Researcher: A tryptophan sits among the helices of our target site on FliT, a flagellar protein from Chitinibacter.

Target: MAVFEQTIAAHCALQQQLEYTLTLARTEQWDELHERVPALVAQMQSLPVALGGLNPAQQQQLAVCIQRTDELIQALQPVLQNWQTELARLLSNLNTEQKVHNAYQVRF

Starting minibinder, 79 residues: METLKELRKELRKLLKNVDPEAPIDQLENLEYKFASFDNLREIHKEYEYYKDIITNPGYSAEAKEEAYKELRKLRRKVQ

What meets that tryptophan?

Modeller: Binder F37, L40 and H44, on helix 2, surround it, target W83. Helix 1 lies against target A63 and I66, and helix 3 follows target L91 and L94. All structures and binding effects here are computed, not measured.

Researcher: Step 1 mutates the binder's helix 2 with A35I, R41Y and I54V. A35 has no steady contact, R41 salt-bridges target D31 and hydrogen-bonds to H34, and I54 grazes target H101. How does the variant bind?

Modeller: It is predicted to bind far more tightly, becoming the incumbent, the design we build on. The binder shifts, I35 meets target Q84, and Y41 rests against target W30, H34 and W83 while hydrogen-bonding to D31. Tyrosine plausibly suits this aromatic patch with its acidic edge, though the mutations share credit.

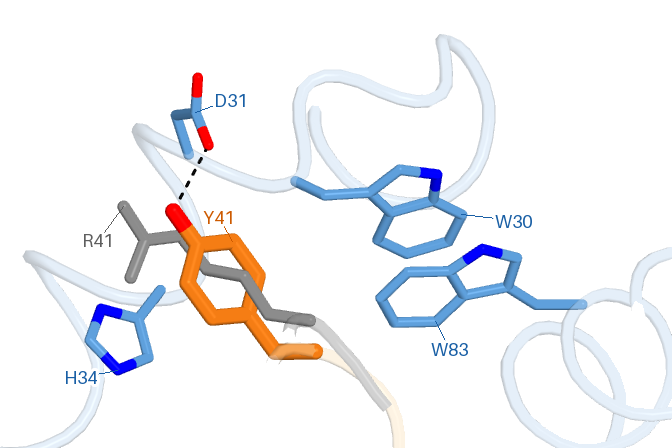
R41Y beside target W30, D31, H34 and W83, with the old side chain gray, the new orange and target residues blue. Only one of the repeated predictions is pictured each time, with dashes for its possible hydrogen bonds; only those that persist from model to model count as bonds in the text.

Researcher: Do L14A and H44Y weaken the interaction? L14 touches target V49 and I66; H44 touches target W30 and L87 and hydrogen-bonds to W83.

Modeller: Yes, predicted binding weakens, so the incumbent stays. In a shifted pose, alanine loses those contacts and tyrosine lacks the hydrogen bond. Either loss could matter.

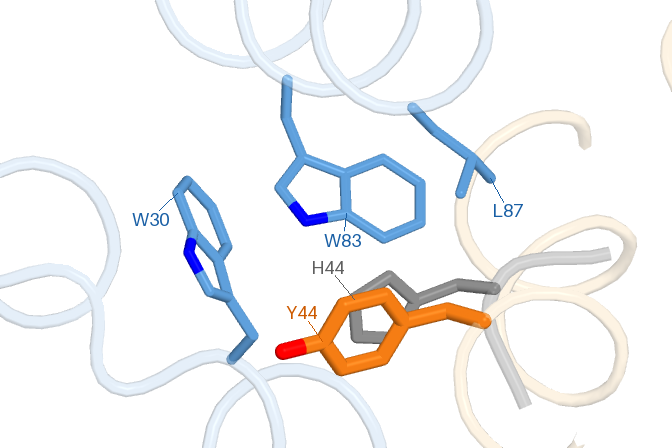
H44Y beside target W30, W83 and L87.

Researcher: Do V18I and F37H leave binding intact? V18 touches target Q59, L62 and A63; F37 touches target L33, H34, L80 and W83.

Modeller: Yes, predicted binding is essentially untouched, and neither is kept. I18 retains target L62, while H37 still meets target L33, H34 and W83, so its ring may substitute here.

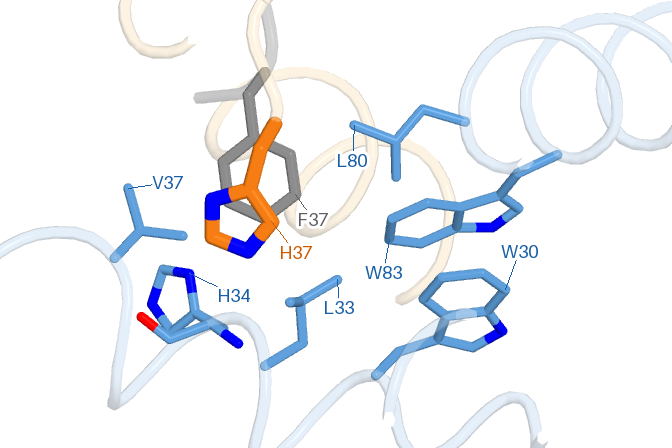
F37H among target L33, H34, V37 and W83.

Researcher: Step 4 brings F34M and R75L, replacing residues that touch target Q77 and L91 respectively. How does it compare?

Modeller: It binds more tightly in the prediction and becomes the incumbent. M34 meets target V37, and L75 covers target A88 and L91. Both put nonpolar chains on nonpolar surface, so either may help.

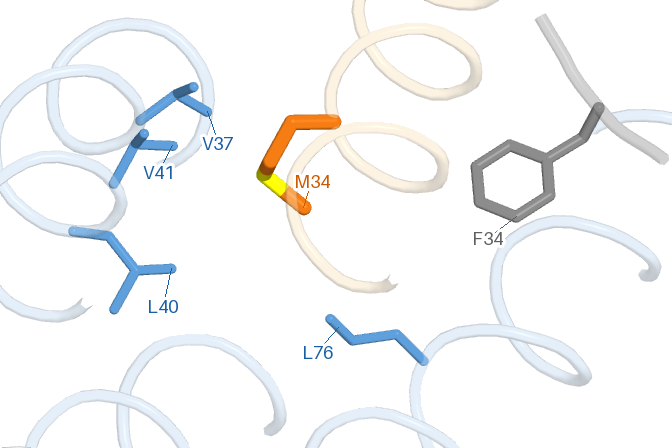
F34M near target V37 and L40, with the old binder overlaid on the new pose.

Researcher: Do K33P, Y41R and L75R weaken the interaction? K33 lies along target I73, L76, Q77 and L80, Y41 on the aromatic patch, and L75 on target A88 and L91.

Modeller: Yes, modelled binding weakens greatly. The binder moves, with P33 touching target Q81, R41 keeping only target H34, and R75 only target L91. Proline may distort helix 2, compounding the loss of the tyrosine ring.

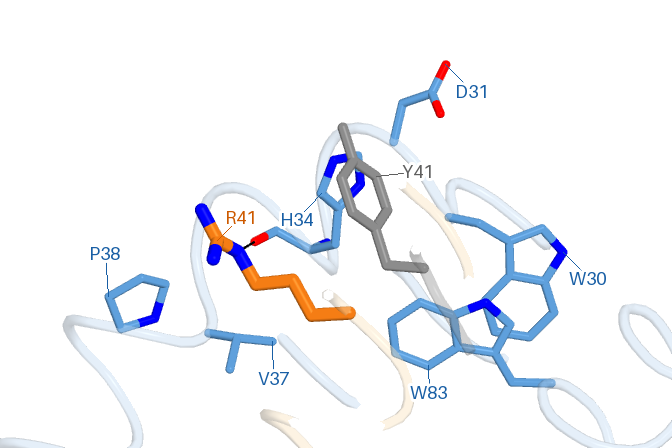
Y41R beside target W30, D31, H34 and W83.

Researcher: Do Q26K and Y68W leave binding intact? Q26 touches target M44, T69 and D70 and hydrogen-bonds to the I66 backbone; Y68 touches target Q98.

Modeller: No, they impair predicted binding. K26 salt-bridges target D70 and W68 gains neighbours, but the pose changes and binder Y41 leaves both target tryptophans, perhaps outweighing those gains.

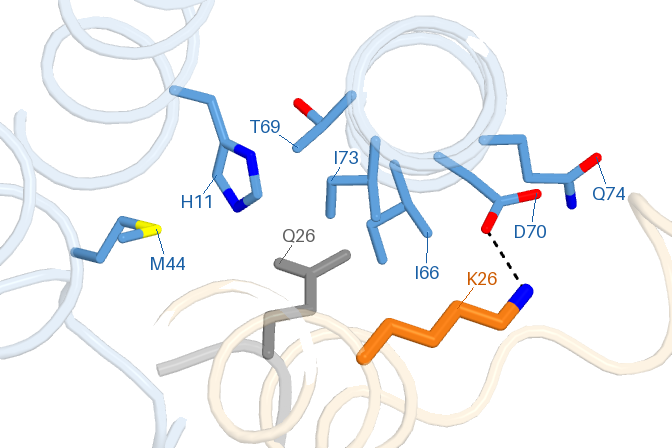
Q26K near target M44, I66, T69 and D70.

Researcher: Describe binding with D38Q and Y41R. D38 skims target H34; Y41 touches target W30, D31, H34 and W83.

Modeller: It is predicted to be far weaker. The binder repositions, Q38 meets target V37, R41 retains only target H34, and binder K45 loses its salt bridge to target D31. Removing tyrosine is again a likely cause.

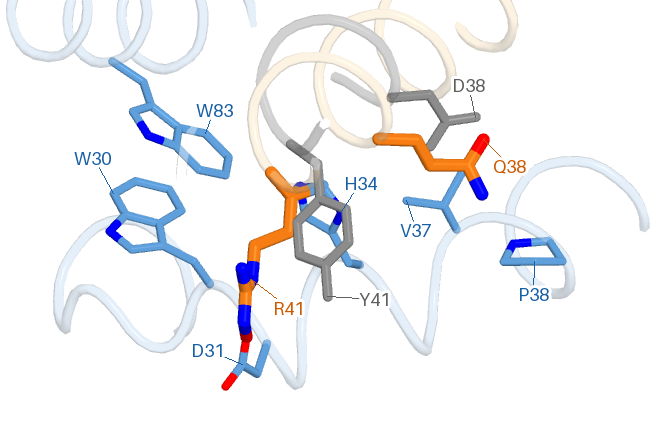
Y41R and D38Q near target W30, D31, H34, V37 and W83.

Researcher: Do F37V, Y41L and L74M weaken the interaction? F37 and Y41 both reach target W30, H34 and W83; L74 touches target L91.

Modeller: Yes, the computed interaction weakens. In the altered pose, valine makes only glancing contact, L41 misses target D31 and W83, and M74 has no steady partner. Smaller aliphatic chains probably fill the aromatic patch poorly.

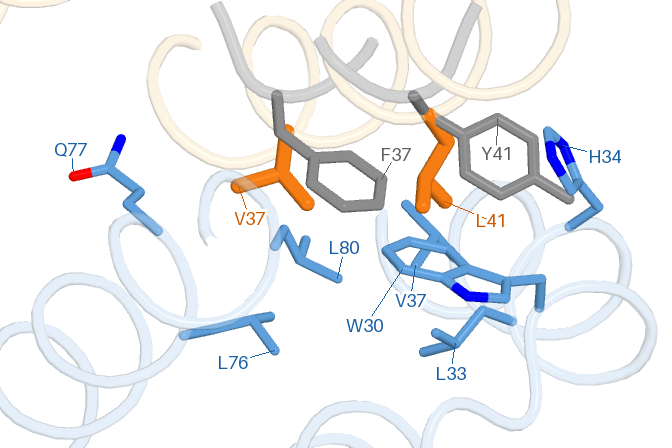
F37V and Y41L near target W30, H34 and L80, with the old binder overlaid on the new pose.

Researcher: Is binding intact after M34Y, Y68F and L71A? M34 touches target V37, Y68 target Q98, and L71 target L91 and L94.

Modeller: No, predicted binding is severely impaired. A71 loses contact, while Y34 lands on target L87 and F68 on target V49. Such different partners suggest extensive rearrangement, with no single cause identifiable.

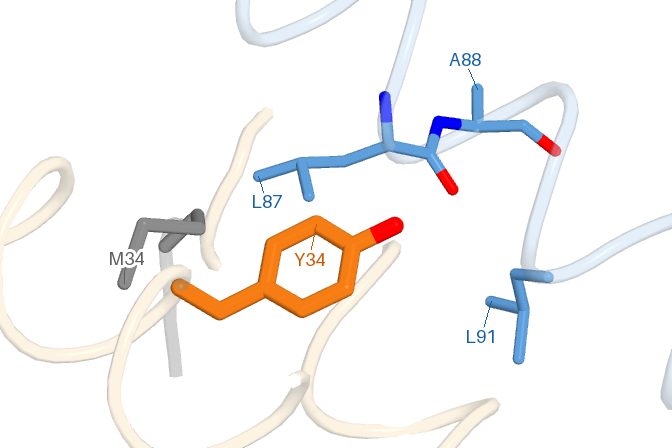
M34Y near target L87, A88 and L91, with the old binder overlaid on the new pose.

Researcher: Step 10 is K45Y with L75V. K45 salt-bridges target D31; L75 touches target A88 and L91. How does it bind?

Modeller: Far more weakly than the incumbent, by prediction. Y45 finds no steady partner, V75 meets target N95, and the shifted binder loses contacts with target L80 and W83. The charge pair may help position helix 2.

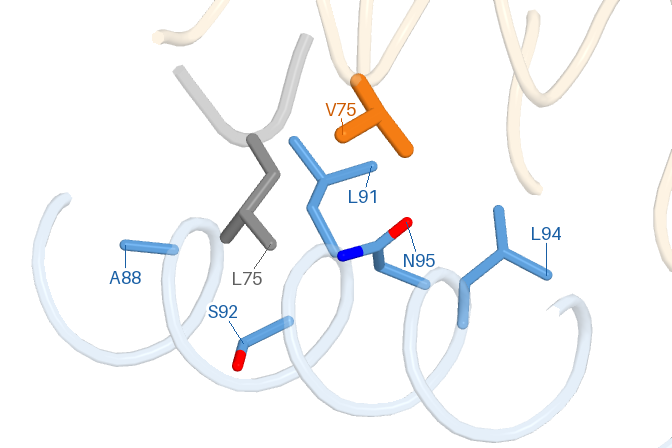
L75V near target A88, L91 and N95.

Researcher: Do H44Y, Y68I and V78L weaken the interaction? H44 hydrogen-bonds to target W83, Y68 touches target Q98, and V78 touches target L87 and A88, with a backbone hydrogen bond to Q84.

Modeller: Yes, weaker binding is expected. All three replacements still touch the target, but both hydrogen bonds vanish, as do others to target Q98. Packing alone apparently fails to compensate.

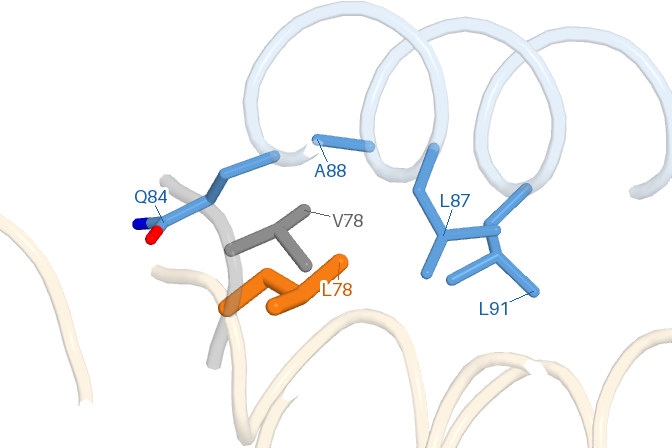
V78L beside target Q84, L87, A88 and L91.

Researcher: Do Y68T and L75E leave binding intact? Y68 rests on target Q98, L75 on target A88 and L91.

Modeller: Yes, modelled binding is essentially unchanged, and the incumbent stays. T68 only brushes target Q98, while E75 touches target L91 and S92 and hydrogen-bonds to N95. New polar contacts may offset lost ones.

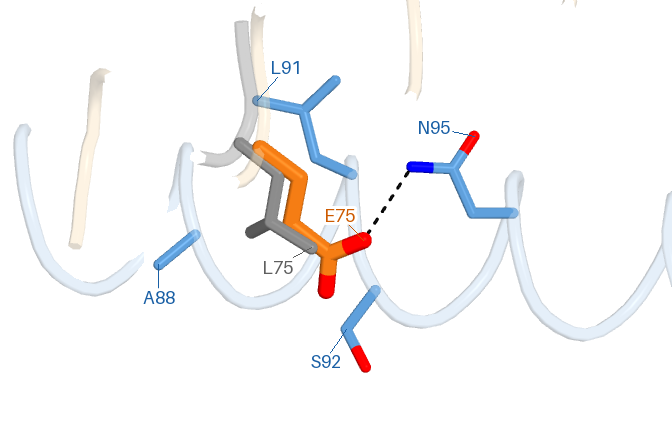
L75E beside target A88, L91, S92 and N95.

Researcher: Describe the variant with F37H and L40M. F37 touches target W30, L33, H34, V37, L80 and W83; binder L40 touches target L80, W83, Q84 and L87.

Modeller: It is predicted to bind far more weakly. M40 keeps most partners, but the pose moves and H37 loses steady contact. Histidine was tolerated in step 3, so its fit may depend on neighbouring residues.

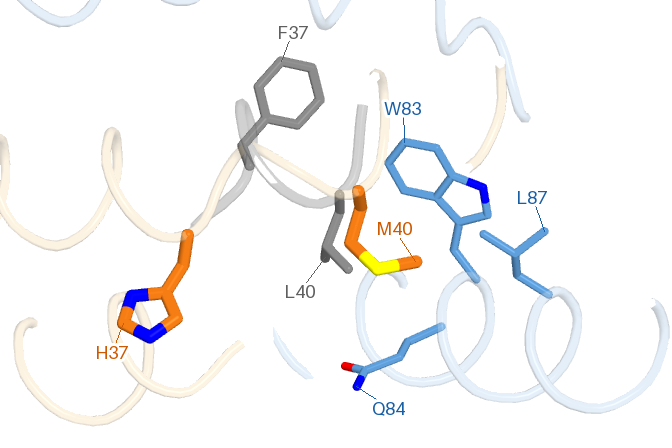
F37H and L40M with target W83, Q84 and L87, the old binder overlaid on the new pose.

Researcher: Do P23L, Y41S and L71M weaken the interaction? Loop residue P23 touches target V49, Y41 the aromatic patch, and L71 target L91 and L94.

Modeller: Yes, predicted binding weakens. The binder shifts, L23 grazes target I66, M71 keeps its partners, and S41 reaches only target H34. Serine is probably too small to span the patch.

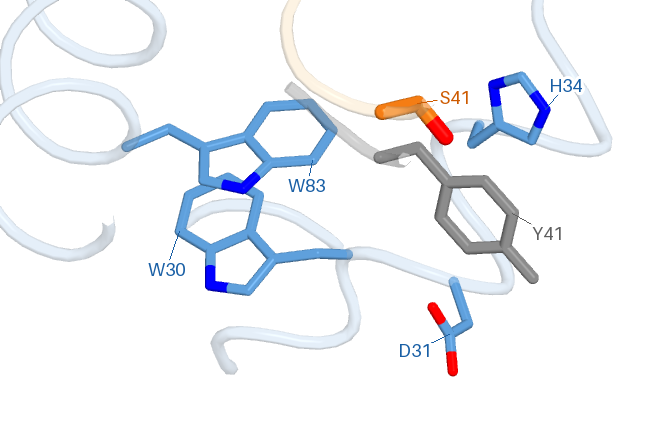
Y41S beside target W30, D31, H34 and W83.

Researcher: Do E31R and Q79E preserve binding? E31 hydrogen-bonds to target Q45; the binder's terminal Q79 has no steady contact.

Modeller: No, computed binding suffers. R31 lies against target V41 and Q45 without the hydrogen bond, and E79 stays free. The lost bond or the accompanying pose change may contribute, but the contacts leave the cause unclear.

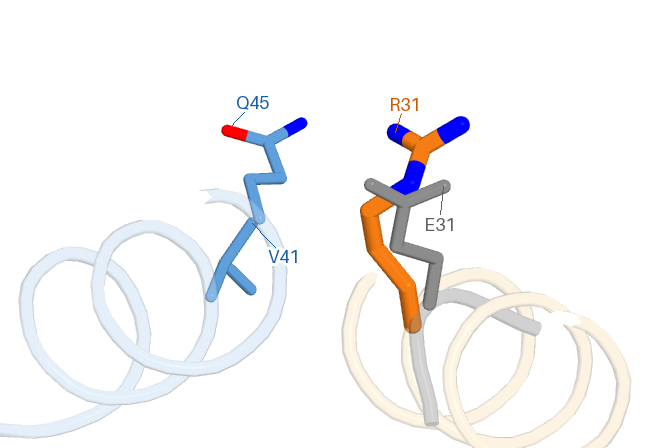
E31R beside target V41 and Q45.

Researcher: How do I43V and L75F compare with the incumbent? I43 skims target L87; L75 touches target A88 and L91.

Modeller: Predicted binding is far weaker. V43 still skims target L87, F75 adds target S92, and binder E65 loses its hydrogen bond to target Q98. These modest changes do not explain so large a drop.

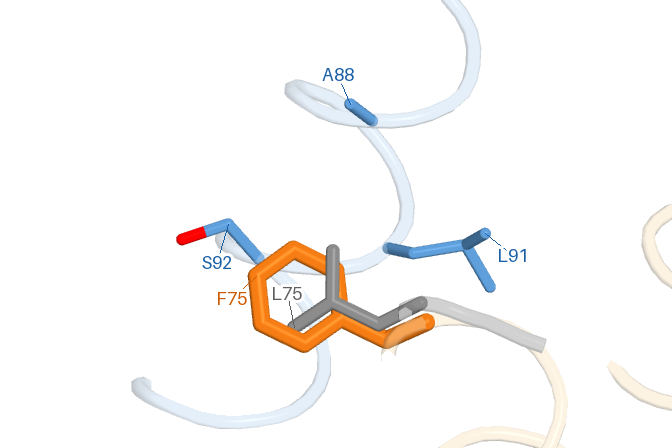
L75F beside target A88, L91 and S92.

Researcher: Do Q26F and K51M weaken the interaction? Q26 touches target M44, T69, D70 and the I66 backbone; K51 touches target L94.

Modeller: No, the predicted interaction tightens, and this becomes the incumbent. F26 nestles among target H11, L47, I66, T69, D70 and I73, while M51 keeps target L94. The pose shifts, bringing helix 1 onto target V49, L51 and L54. The ring plausibly fills a largely nonpolar pocket, though K51M may contribute.

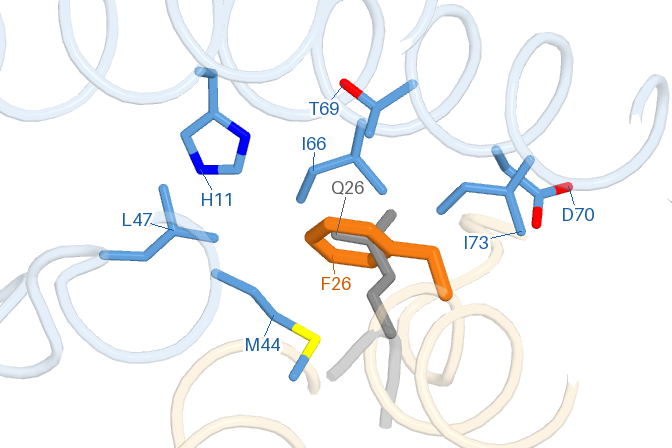
Q26F among target H11, L47, I66, T69, D70 and I73.

Researcher: Do K13E and L14R leave binding intact? K13 has no steady partner; L14 now touches target L51, L54 and Q59.

Modeller: No, they impair modelled binding. Neither replacement holds a contact, and binder L7 and L11 lose packing too. Charged arginine probably suits those target leucines poorly.

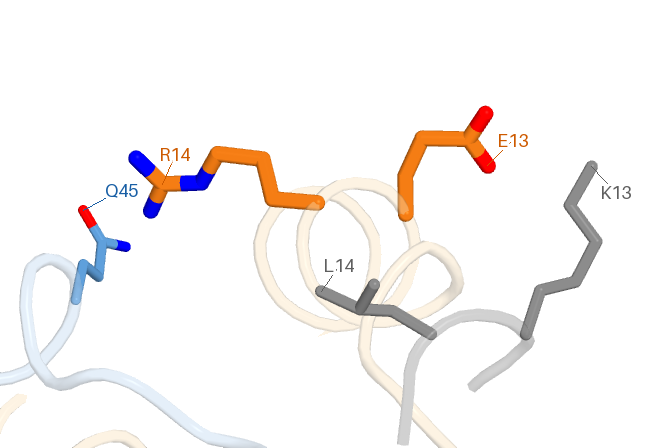
L14R and K13E with target Q45, the old binder overlaid on the new pose.

Researcher: Describe binding with E10M and H44S. E10 brushes target V49; H44 touches target L87 and hydrogen-bonds to W83.

Modeller: It is expected to be far weaker. M10 grazes target L47, S44 touches only target W83 without the hydrogen bond, and helix 1 loses contacts as the binder moves. As with tyrosine, losing histidine's bond may matter.

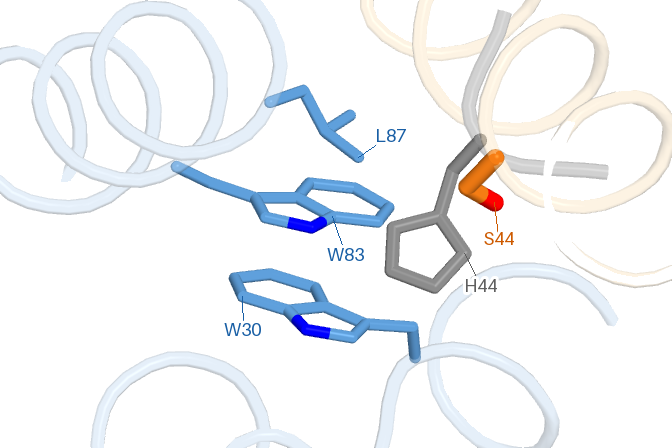
H44S beside target W30, W83 and L87.

Researcher: Which design is best overall?

Modeller: The step 17 design, carrying Q26F, F34M, A35I, R41Y, K51M, I54V and R75L. It is predicted to bind far better than the start, with a confidently modelled interface.

Its sequence: METLKELRKELRKLLKNVDPEAPIDFLENLEYKMISFDNLYEIHKEYEYYMDIVTNPGYSAEAKEEAYKELRKLLRKVQ

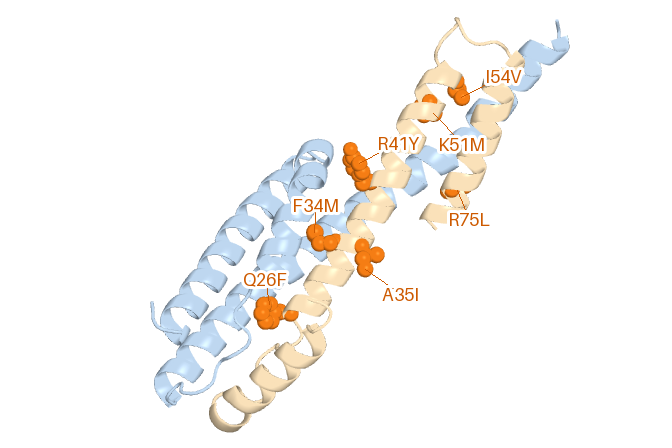
The final complex, with the target pale blue, the binder pale orange and side chains differing from the start as orange spheres.

Researcher: What does this target want from a binder?

Modeller: Mutations always came in groups, so individual preferences are inferences. The predictions favor binder F37 and Y41 against the target's W30 and W83 patch, supported by binder L40, with H44 hydrogen-bonding to target W83 and K45 pairing with target D31. They also favor nonpolar binder residues along the site: F26 in the pocket by target I66 and I73, M34 against target V37, L14 on target L51 and L54, and L71, L75 and V78 around target L91.

They disfavor arginine or smaller chains at binder position 41, replacing H44 or L14, and proline within helix 2. Position 75 accepts leucine or glutamate, while variants with valine or phenylalanine there fare much worse. Above all, the predictions suggest avoiding new contacts that come at the expense of packing on the target's tryptophans.